Biochemist: Which surface does this nanobody cover on holo-[acyl-carrier-protein] synthase from Thermotogota?

The target is: MNLNIRTGIDIVEISRMTESIAQRILGKDEKVIYDSLGGERRRMEFAAGRFAAKEAFVKALGRKDIEFSKIQFLTDEGGRPIPSDELKQLIKNSDLTVSISHEREYAVSIVILFGRDQNDNV

The starting binder is: EVQLVESGGGLVQPGGSLRLSCAASDYTFSIYNMGWYRQAPGKGREFVAAIKNDGDIRYADSVKGRFTISRDNSKNTVYLQMNSLRAEDTAVYYCAALYVERPQIVYWGQGTQVTVSS

Backbone model:
């Protein structure tokens, strides 16, 4: 049994997040969530978390040519980040899991890509 | 599921006013956070204004003092009053709805064109 597992991790200092950066990196659905948050601190934490997740994703994928606004992480019923349908289409042969955590100063994210199971017969 | 229909767009001269409306088909409109976004040709979709289900309001800096967002839950409608319009306000304006519970699902309208030209 062969699993193609690729992992990315990233940490972002929340204080370095700005409105300008958030507007550049967030996708259209993420912007609506971001804009609905009542406090600037909560918005900066959200944006930092998503930035860390997108950085972790590009590290796991091994590509740097994807605009961050096209990499969207939405929220499931349990409150956990999940890939958008657009992101699922981008990685069509892989499954993705993501976790985001933040502390007052930092946001951290891990992304794990699970490749299609292969029976590598040679 | 929510269907959103924007209206009230059109052609207006600089300094003029328009009022956009966004009617929602959902039976429980009051549990959505609503927003207005705009997109000029060749640019990304830009935040304009948001009004939460609890009435809390936020504006983009570029529209503060000129635009007013409001909602009428009895009519399932959100409004954007746009005053002192400028050429840079020219865009397709989109209504957005965010379900306030989990999962967070975002719905978009089809957009209404606003053109500010001399």
């Amino acid at each position: 049994m062969n699993l193609n597992i690729r992992t990315g991790i990233d940490i972002v200092e929340i204080s370095r997040m700005t409105e300008s950066i958030a507007q550049r990196i967030l996708g259209k659905d993420e912007k609506v969530i971001y804009d609905s948050l009542g406090g600037e601190r909560r918005r900066m934490e959200f944006a930092a978390g998503r930035f860390a997740a997108k950085e972790a994703f590009v590290k796991a994928l091994g590509r740097k040519d994807i605009e961050f606004s096209k990499i969207q992480f939405l929220t499931d019923e349990g409150g956990r980040p999940i890939p958008s349908d657009e992101l699922k289409q981008l990685i069509k042969n892989s499954d993705l899991t993501v976790s985001i955590s933040h502390e007052r100063e930092y946001a951290v994210s891990i992304v794990i890509l699970f490749g299609r199971d292969q029976n590598d017969n040679v | 599921e929510v269907q959103l229909v924007e209206s009230g767009g059109g052609l207006v001269q600089p300094g003029g006013s328009l009022r956009l409306s966004c009617a929602a088909s959902d039976y429980t409109f009051s549990i959505y956070n609503m927003g207005w976004y705009r997109q000029a040709p060749g640019k990304g979709r830009e935040f304009v204004a948001a009004i939460k289900n609890d009435g809390d309001i936020r504006y983009a800096d570029s529209v503060k003092g000129r635009f007013t967002i409001s909602r009428d839950n009895s009519k399932n409608t959100v409004y954007l009053q746009m005053n002192s319009l400028r050429a840079e306000d020219t865009a397709v304006y989109y209504c957005a709805a965010l379900y306030v519970e989990r999962p967070q699902i975002v719905y978009w309208g089809q957009g209404t064109q606003v053109t500010v030209s001399s």

Structural biologist: Numbering sequentially along each chain, it covers the target's K28–S36 helix and T75–G79 stretch. The binder's framework and CDR2 meet the helix, while CDR3 spans both patches. The structures are modeled, so every binding effect is a prediction, not a measurement.

Biochemist: The first step makes binder mutations N33H, K52R and Y99Q. N33 in CDR1 and K52 in CDR2 graze target S36; Y99 in CDR3 has no steady contact. True or false: this would favor binding.

Structural biologist: True, as predicted, and this becomes the current lead. H33 packs against target S36 and R52 hydrogen-bonds to its backbone, though binder R58 loses its packing on target D35. A closer hold on the helix end may help, but no single mutation can take credit.

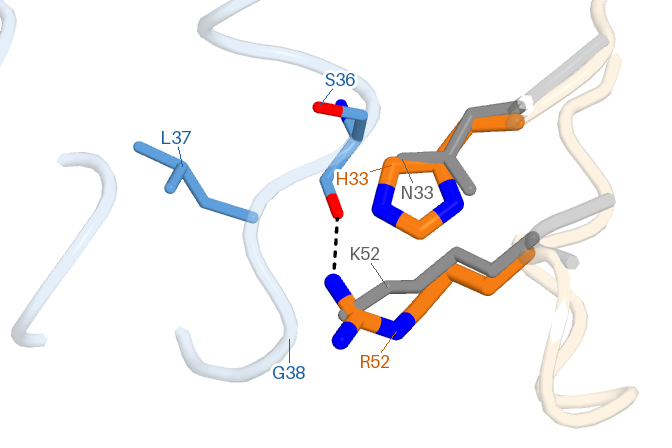
K52R and N33H beside target S36, L37 and G38, with old side chains gray, new ones orange and target residues blue. Only one of the repeated predictions is pictured each time, with dashes for its possible hydrogen bonds; the discussion ignores those that don't recur across predictions.

Biochemist: D56 in CDR2 only brushes target G38. Is D56W tighter or looser?

Structural biologist: Tighter, in the model, so it joins the current lead. W56 lies against target S36, L37 and G38. Its broad ring probably covers surface that a short, charged aspartate cannot.

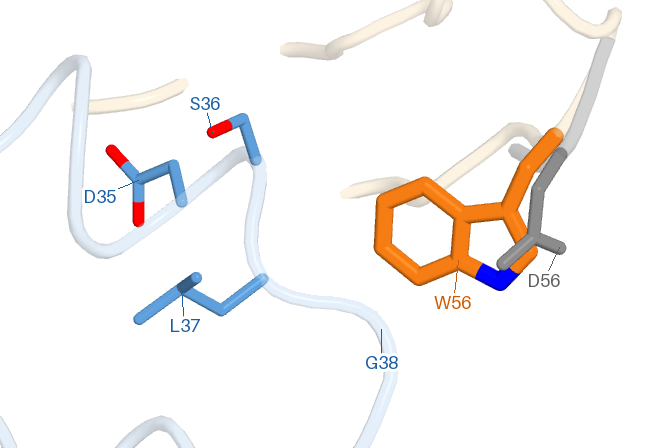
D56W beside target D35 through G38.

Biochemist: Now R52K, with L98V and P103L in CDR3. In the current lead, R52 only grazes target S36 and G38, L98 touches I33, and P103 touches D76 and E77. Stronger or weaker?

Structural biologist: Predicted to be much weaker. K52 still grazes its partners, V98 meets target V32 instead, and L103 keeps only E77. Binder R58 also loses its hydrogen bond to target D35's backbone. CDR3 may sit less well, but the causes are entangled.

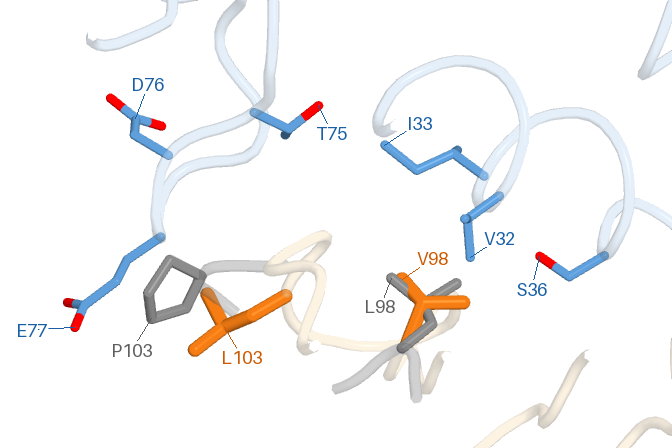
L98V and P103L near target V32, I33, D76 and E77.

Biochemist: V106 in CDR3 rests on target D29 and V32. Does V106L enhance binding?

Structural biologist: No, it sharply reduces predicted binding. Leucine touches the same residues, so the contacts don't explain it. Perhaps compact valine fits the helix better.

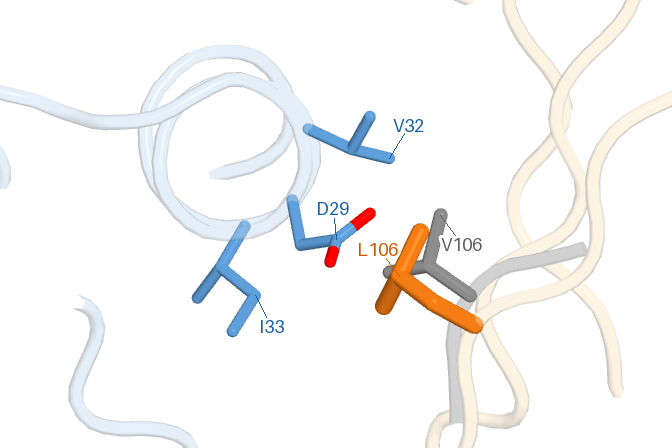
V106L against target D29, V32 and I33.

Biochemist: R58 in CDR2 forms a salt bridge with target D35, hydrogen-bonds to its backbone, and packs against both D35 and the like-charged R43. Is R58S predicted to be an improvement?

Structural biologist: No, a step backward. Serine makes no steady contact, and binder R45 loses its backbone hydrogen bond to target K31. Holding D35 apparently outweighs any repulsion from R43.

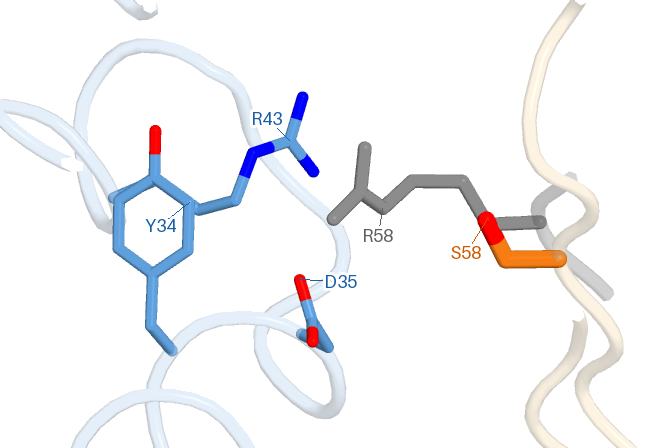
R58S near target Y34, D35 and R43.

Biochemist: Take R58K, P103R and V106Y. R58 holds target D35, P103 meets D76 and E77, and V106 meets D29 and V32. True or false: these would favor binding.

Structural biologist: False; they are expected to disfavor it strongly. The binder has no reliable placement, so new contacts can't be read. Bulky tyrosine might crowd the helix.

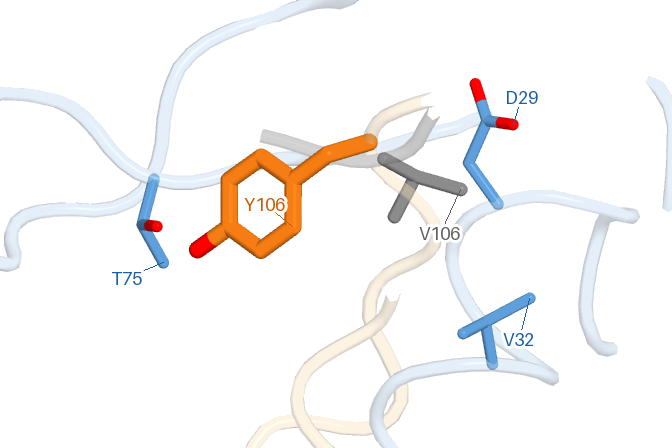
V106Y near target D29, V32 and T75, overlaid on the earlier pose.

Biochemist: What about R58T, L98M and R102L? R58 grips target D35, L98 touches I33, and R102 in CDR3 lies along E77 through G79. Tighter or looser?

Structural biologist: Far looser, by prediction, with no dependable pose. Removing two arginines beside acidic target residues may spoil the charge match.

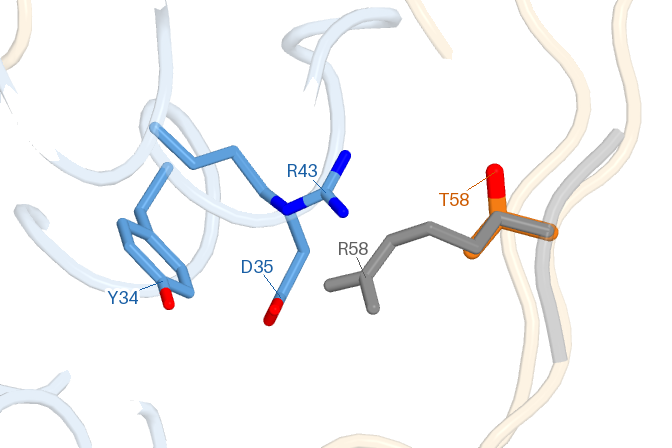
R58T near target Y34, D35 and R43, overlaid on the earlier pose.

Biochemist: Next are R52F, W56D and I105L. R52 skims target S36 and G38, W56 covers S36 through G38, and I105 in CDR3 has no stable partner. Stronger or weaker?

Structural biologist: Much weaker, as computed, and the placement is uncertain. Undoing the helpful tryptophan likely contributes, though the other mutations may too.

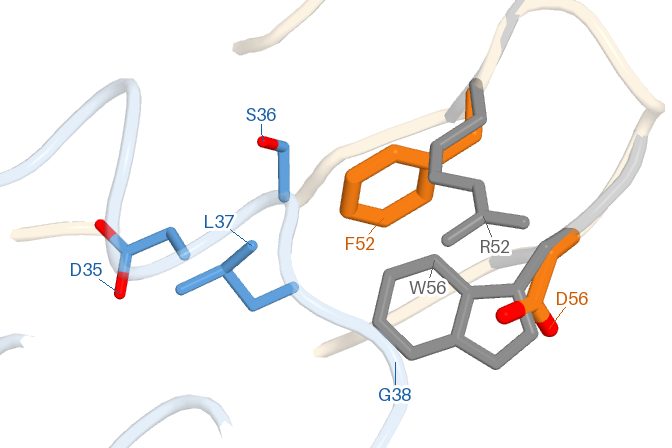
W56D and R52F near target D35 through G38, overlaid on the earlier pose.

Biochemist: Consider L98P, P103Q and V106I. L98 contacts target I33, P103 contacts D76 and E77, and V106 contacts D29 and V32. Do they enhance binding?

Structural biologist: No, modeled binding falls steeply. P98 scarcely reaches target V32, Q103 moves to T75, and I106 keeps valine's partners. Adding one proline and removing another could reshape CDR3.

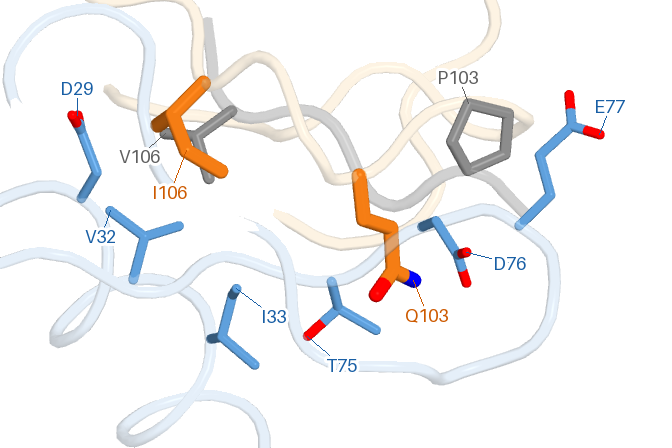
P103Q and V106I near target D29, V32 and T75 through E77.

Biochemist: This step combines R52G, R58P and P103L. R52 brushes target S36 and G38, R58 holds D35, and P103 rests on D76 and E77. A predicted improvement?

Structural biologist: No, a large setback, without a trustworthy pose. Proline cannot form the salt bridge, and together with flexible glycine it may disturb CDR2's backbone.

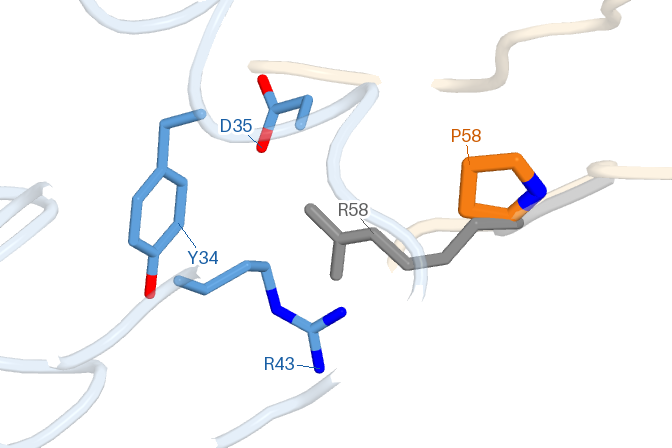
R58P near target Y34, D35 and R43, overlaid on the earlier pose.

Biochemist: Now R52K alone, where arginine lightly touches target S36 and G38. True or false: it would favor binding.

Structural biologist: False; it is predicted to disfavor binding. K52 packs against target S36 and hydrogen-bonds to its backbone, but binder H33 loses its packing there. Arginine may suit that neighbor better.

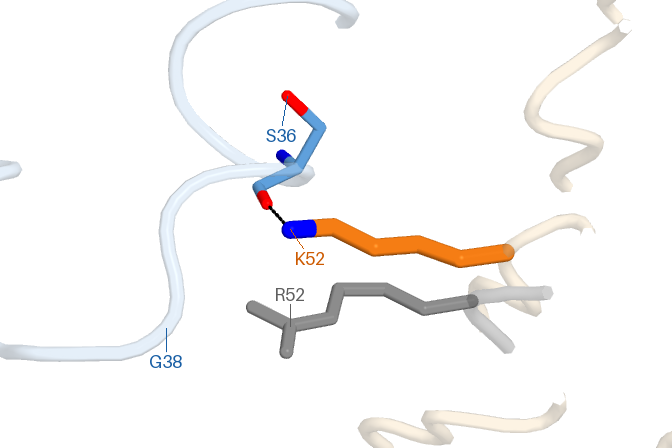
R52K beside target S36 and G38.

Biochemist: Take L98R, Q104Y and V106L, all in CDR3. L98 sits on target I33, Q104 grazes I33 and T75, and V106 meets D29 and V32. Tighter or looser?

Structural biologist: Far looser in the prediction, with no settled placement. V106L is already costly alone, and putting a charge against nonpolar target I33 may add to that.

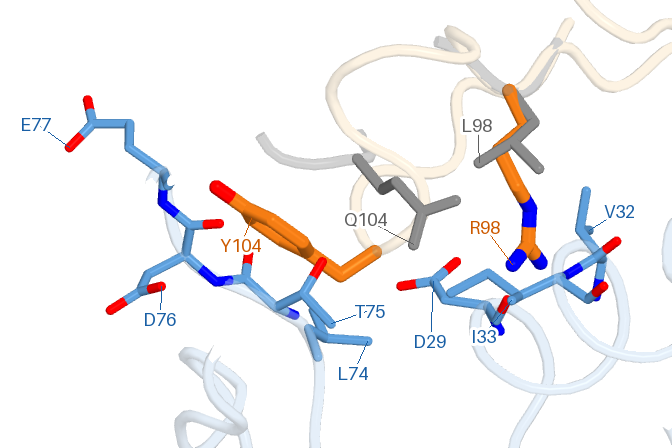
L98R and Q104Y near target V32, I33 and T75, overlaid on the earlier pose.

Biochemist: How about W56G, E101I and R102G? W56 covers target S36 through G38, E101 in CDR3 has no steady partner, and R102 lines E77 through G79. Stronger or weaker?

Structural biologist: Weaker, as modeled. G56 and I101 make no lasting contact, and G102 just brushes target D76 and E77. Binder Q104 gains hydrogen bonds with target T75, apparently too little to offset losing two large side chains.

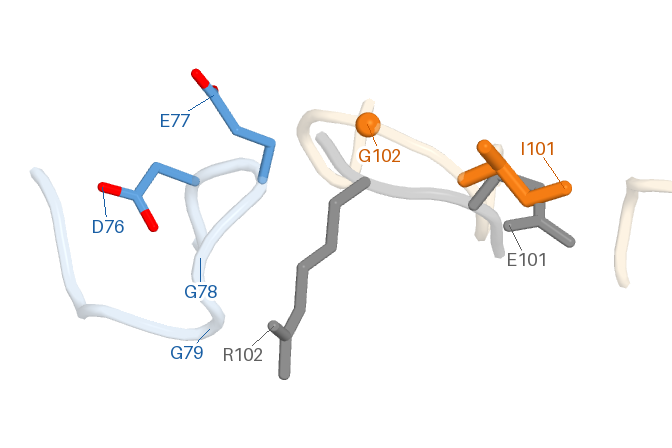
R102G and E101I near target D76 through G79.

Biochemist: R58 engages both the side chain and backbone of target D35. Does R58K alone enhance binding?

Structural biologist: No, it reduces predicted binding. Lysine keeps the salt bridge but loses the backbone hydrogen bond and the packing, while staying near target R43. Charge alone seems insufficient without arginine's flat, hydrogen-bonding tip.

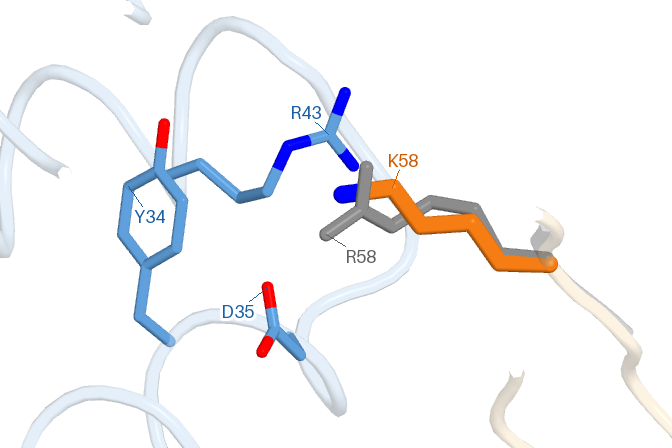
R58K near target Y34, D35 and R43.

Biochemist: Next come W56H, P103L and V106T. W56 lies on target S36 through G38, P103 on D76 and E77, and V106 on D29 and V32. Is an improvement expected?

Structural biologist: No, a long step backward, and the pose is unresolved. A smaller ring, a less constrained loop and a hydroxyl beside nonpolar target V32 could each contribute.

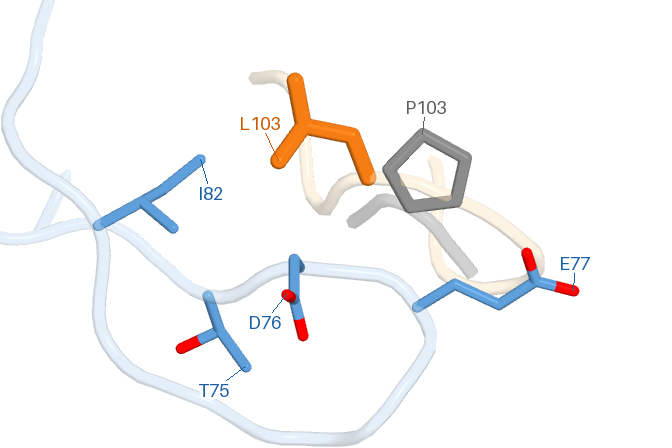
P103L near target T75, D76, E77 and I82.

Biochemist: R52Q replaces the arginine skimming target S36 and G38. True or false: it would favor binding.

Structural biologist: False; computed binding is far poorer. Q52 hydrogen-bonds to target G38's backbone and the pose shifts. Binder R58 gains a salt bridge with target E19, but binder Y37 lets go of target D35, and binder H33 of target S36. The new contacts seem a poor trade.

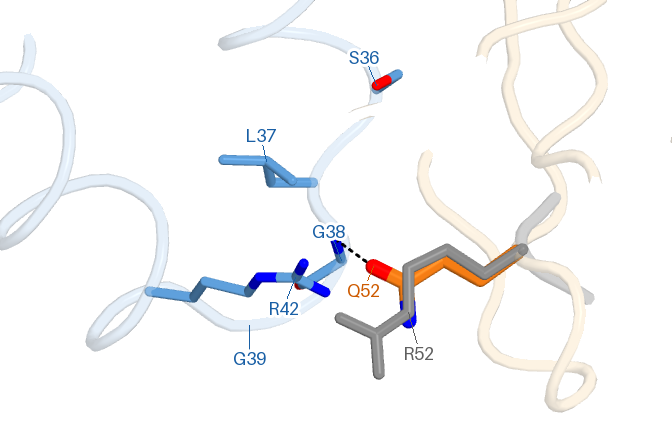
R52Q near target S36 through G39 and R42, with the old binder overlaid on the new pose.

Biochemist: And R52H, starting from those same light contacts with target S36 and G38: tighter or looser?

Structural biologist: Looser, by prediction. H52 hydrogen-bonds to target S36's backbone, while binder H33 and W56 both lose their packing on S36. Again, a direct bond here seems to come at its neighbors' expense.

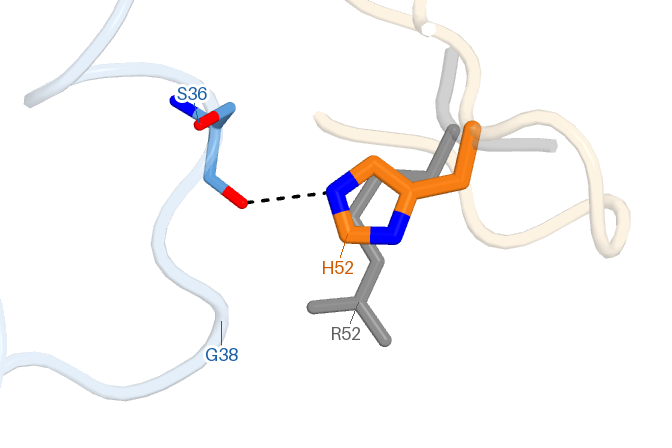
R52H beside target S36 and G38.

Biochemist: Consider R58K, R102N and P103G. R58 holds target D35, R102 lines E77 through G79, and P103 meets D76 and E77. Stronger or weaker?

Structural biologist: Much weaker in the model, with no reliable pose to inspect. R58K is unfavorable alone, and glycine in place of proline may also slacken CDR3.

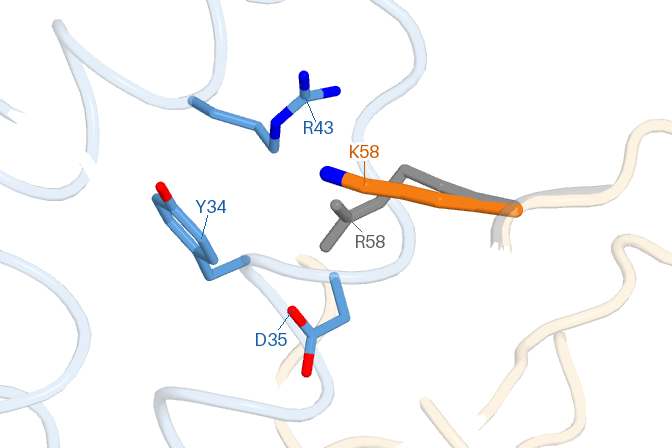
R58K near target Y34, D35 and R43, overlaid on the earlier pose.

Biochemist: Which design comes out best overall?

Structural biologist: The one from the second step, carrying N33H, K52R, D56W and Y99Q. It is predicted to bind far better than the start, with moderate confidence in its interface.

Its sequence is: EVQLVESGGGLVQPGGSLRLSCAASDYTFSIYHMGWYRQAPGKGREFVAAIRNDGWIRYADSVKGRFTISRDNSKNTVYLQMNSLRAEDTAVYYCAALQVERPQIVYWGQGTQVTVSS

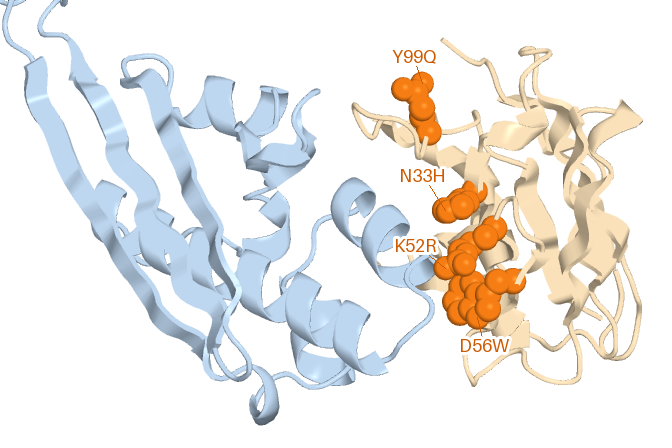
The final complex, with the target pale blue, the binder pale orange and side chains that differ from the start as orange spheres.

Biochemist: So what does this target want from a binder?

Structural biologist: The predictions favor snug nonpolar packing on the target helix around V32 and I33, supplied by binder A96, L98 and V106; even leucine at 106 is costly. Framework Y37, F47 and W108 also line that helix, though they, like A96, go untested. Target D35 is best met by arginine at binder position 58, and target S36 through G38 by a broad aromatic ring at 56. Arginine is preferred at 52, perhaps because it leaves binder H33 and W56 well seated. Binder R102 and P103 cover target D76 through G79, though the case for keeping them rests on combined mutations.

The predictions argue against shortening either CDR2 arginine, removing the tryptophan at 56, or accepting a new hydrogen bond at the cost of neighboring packing.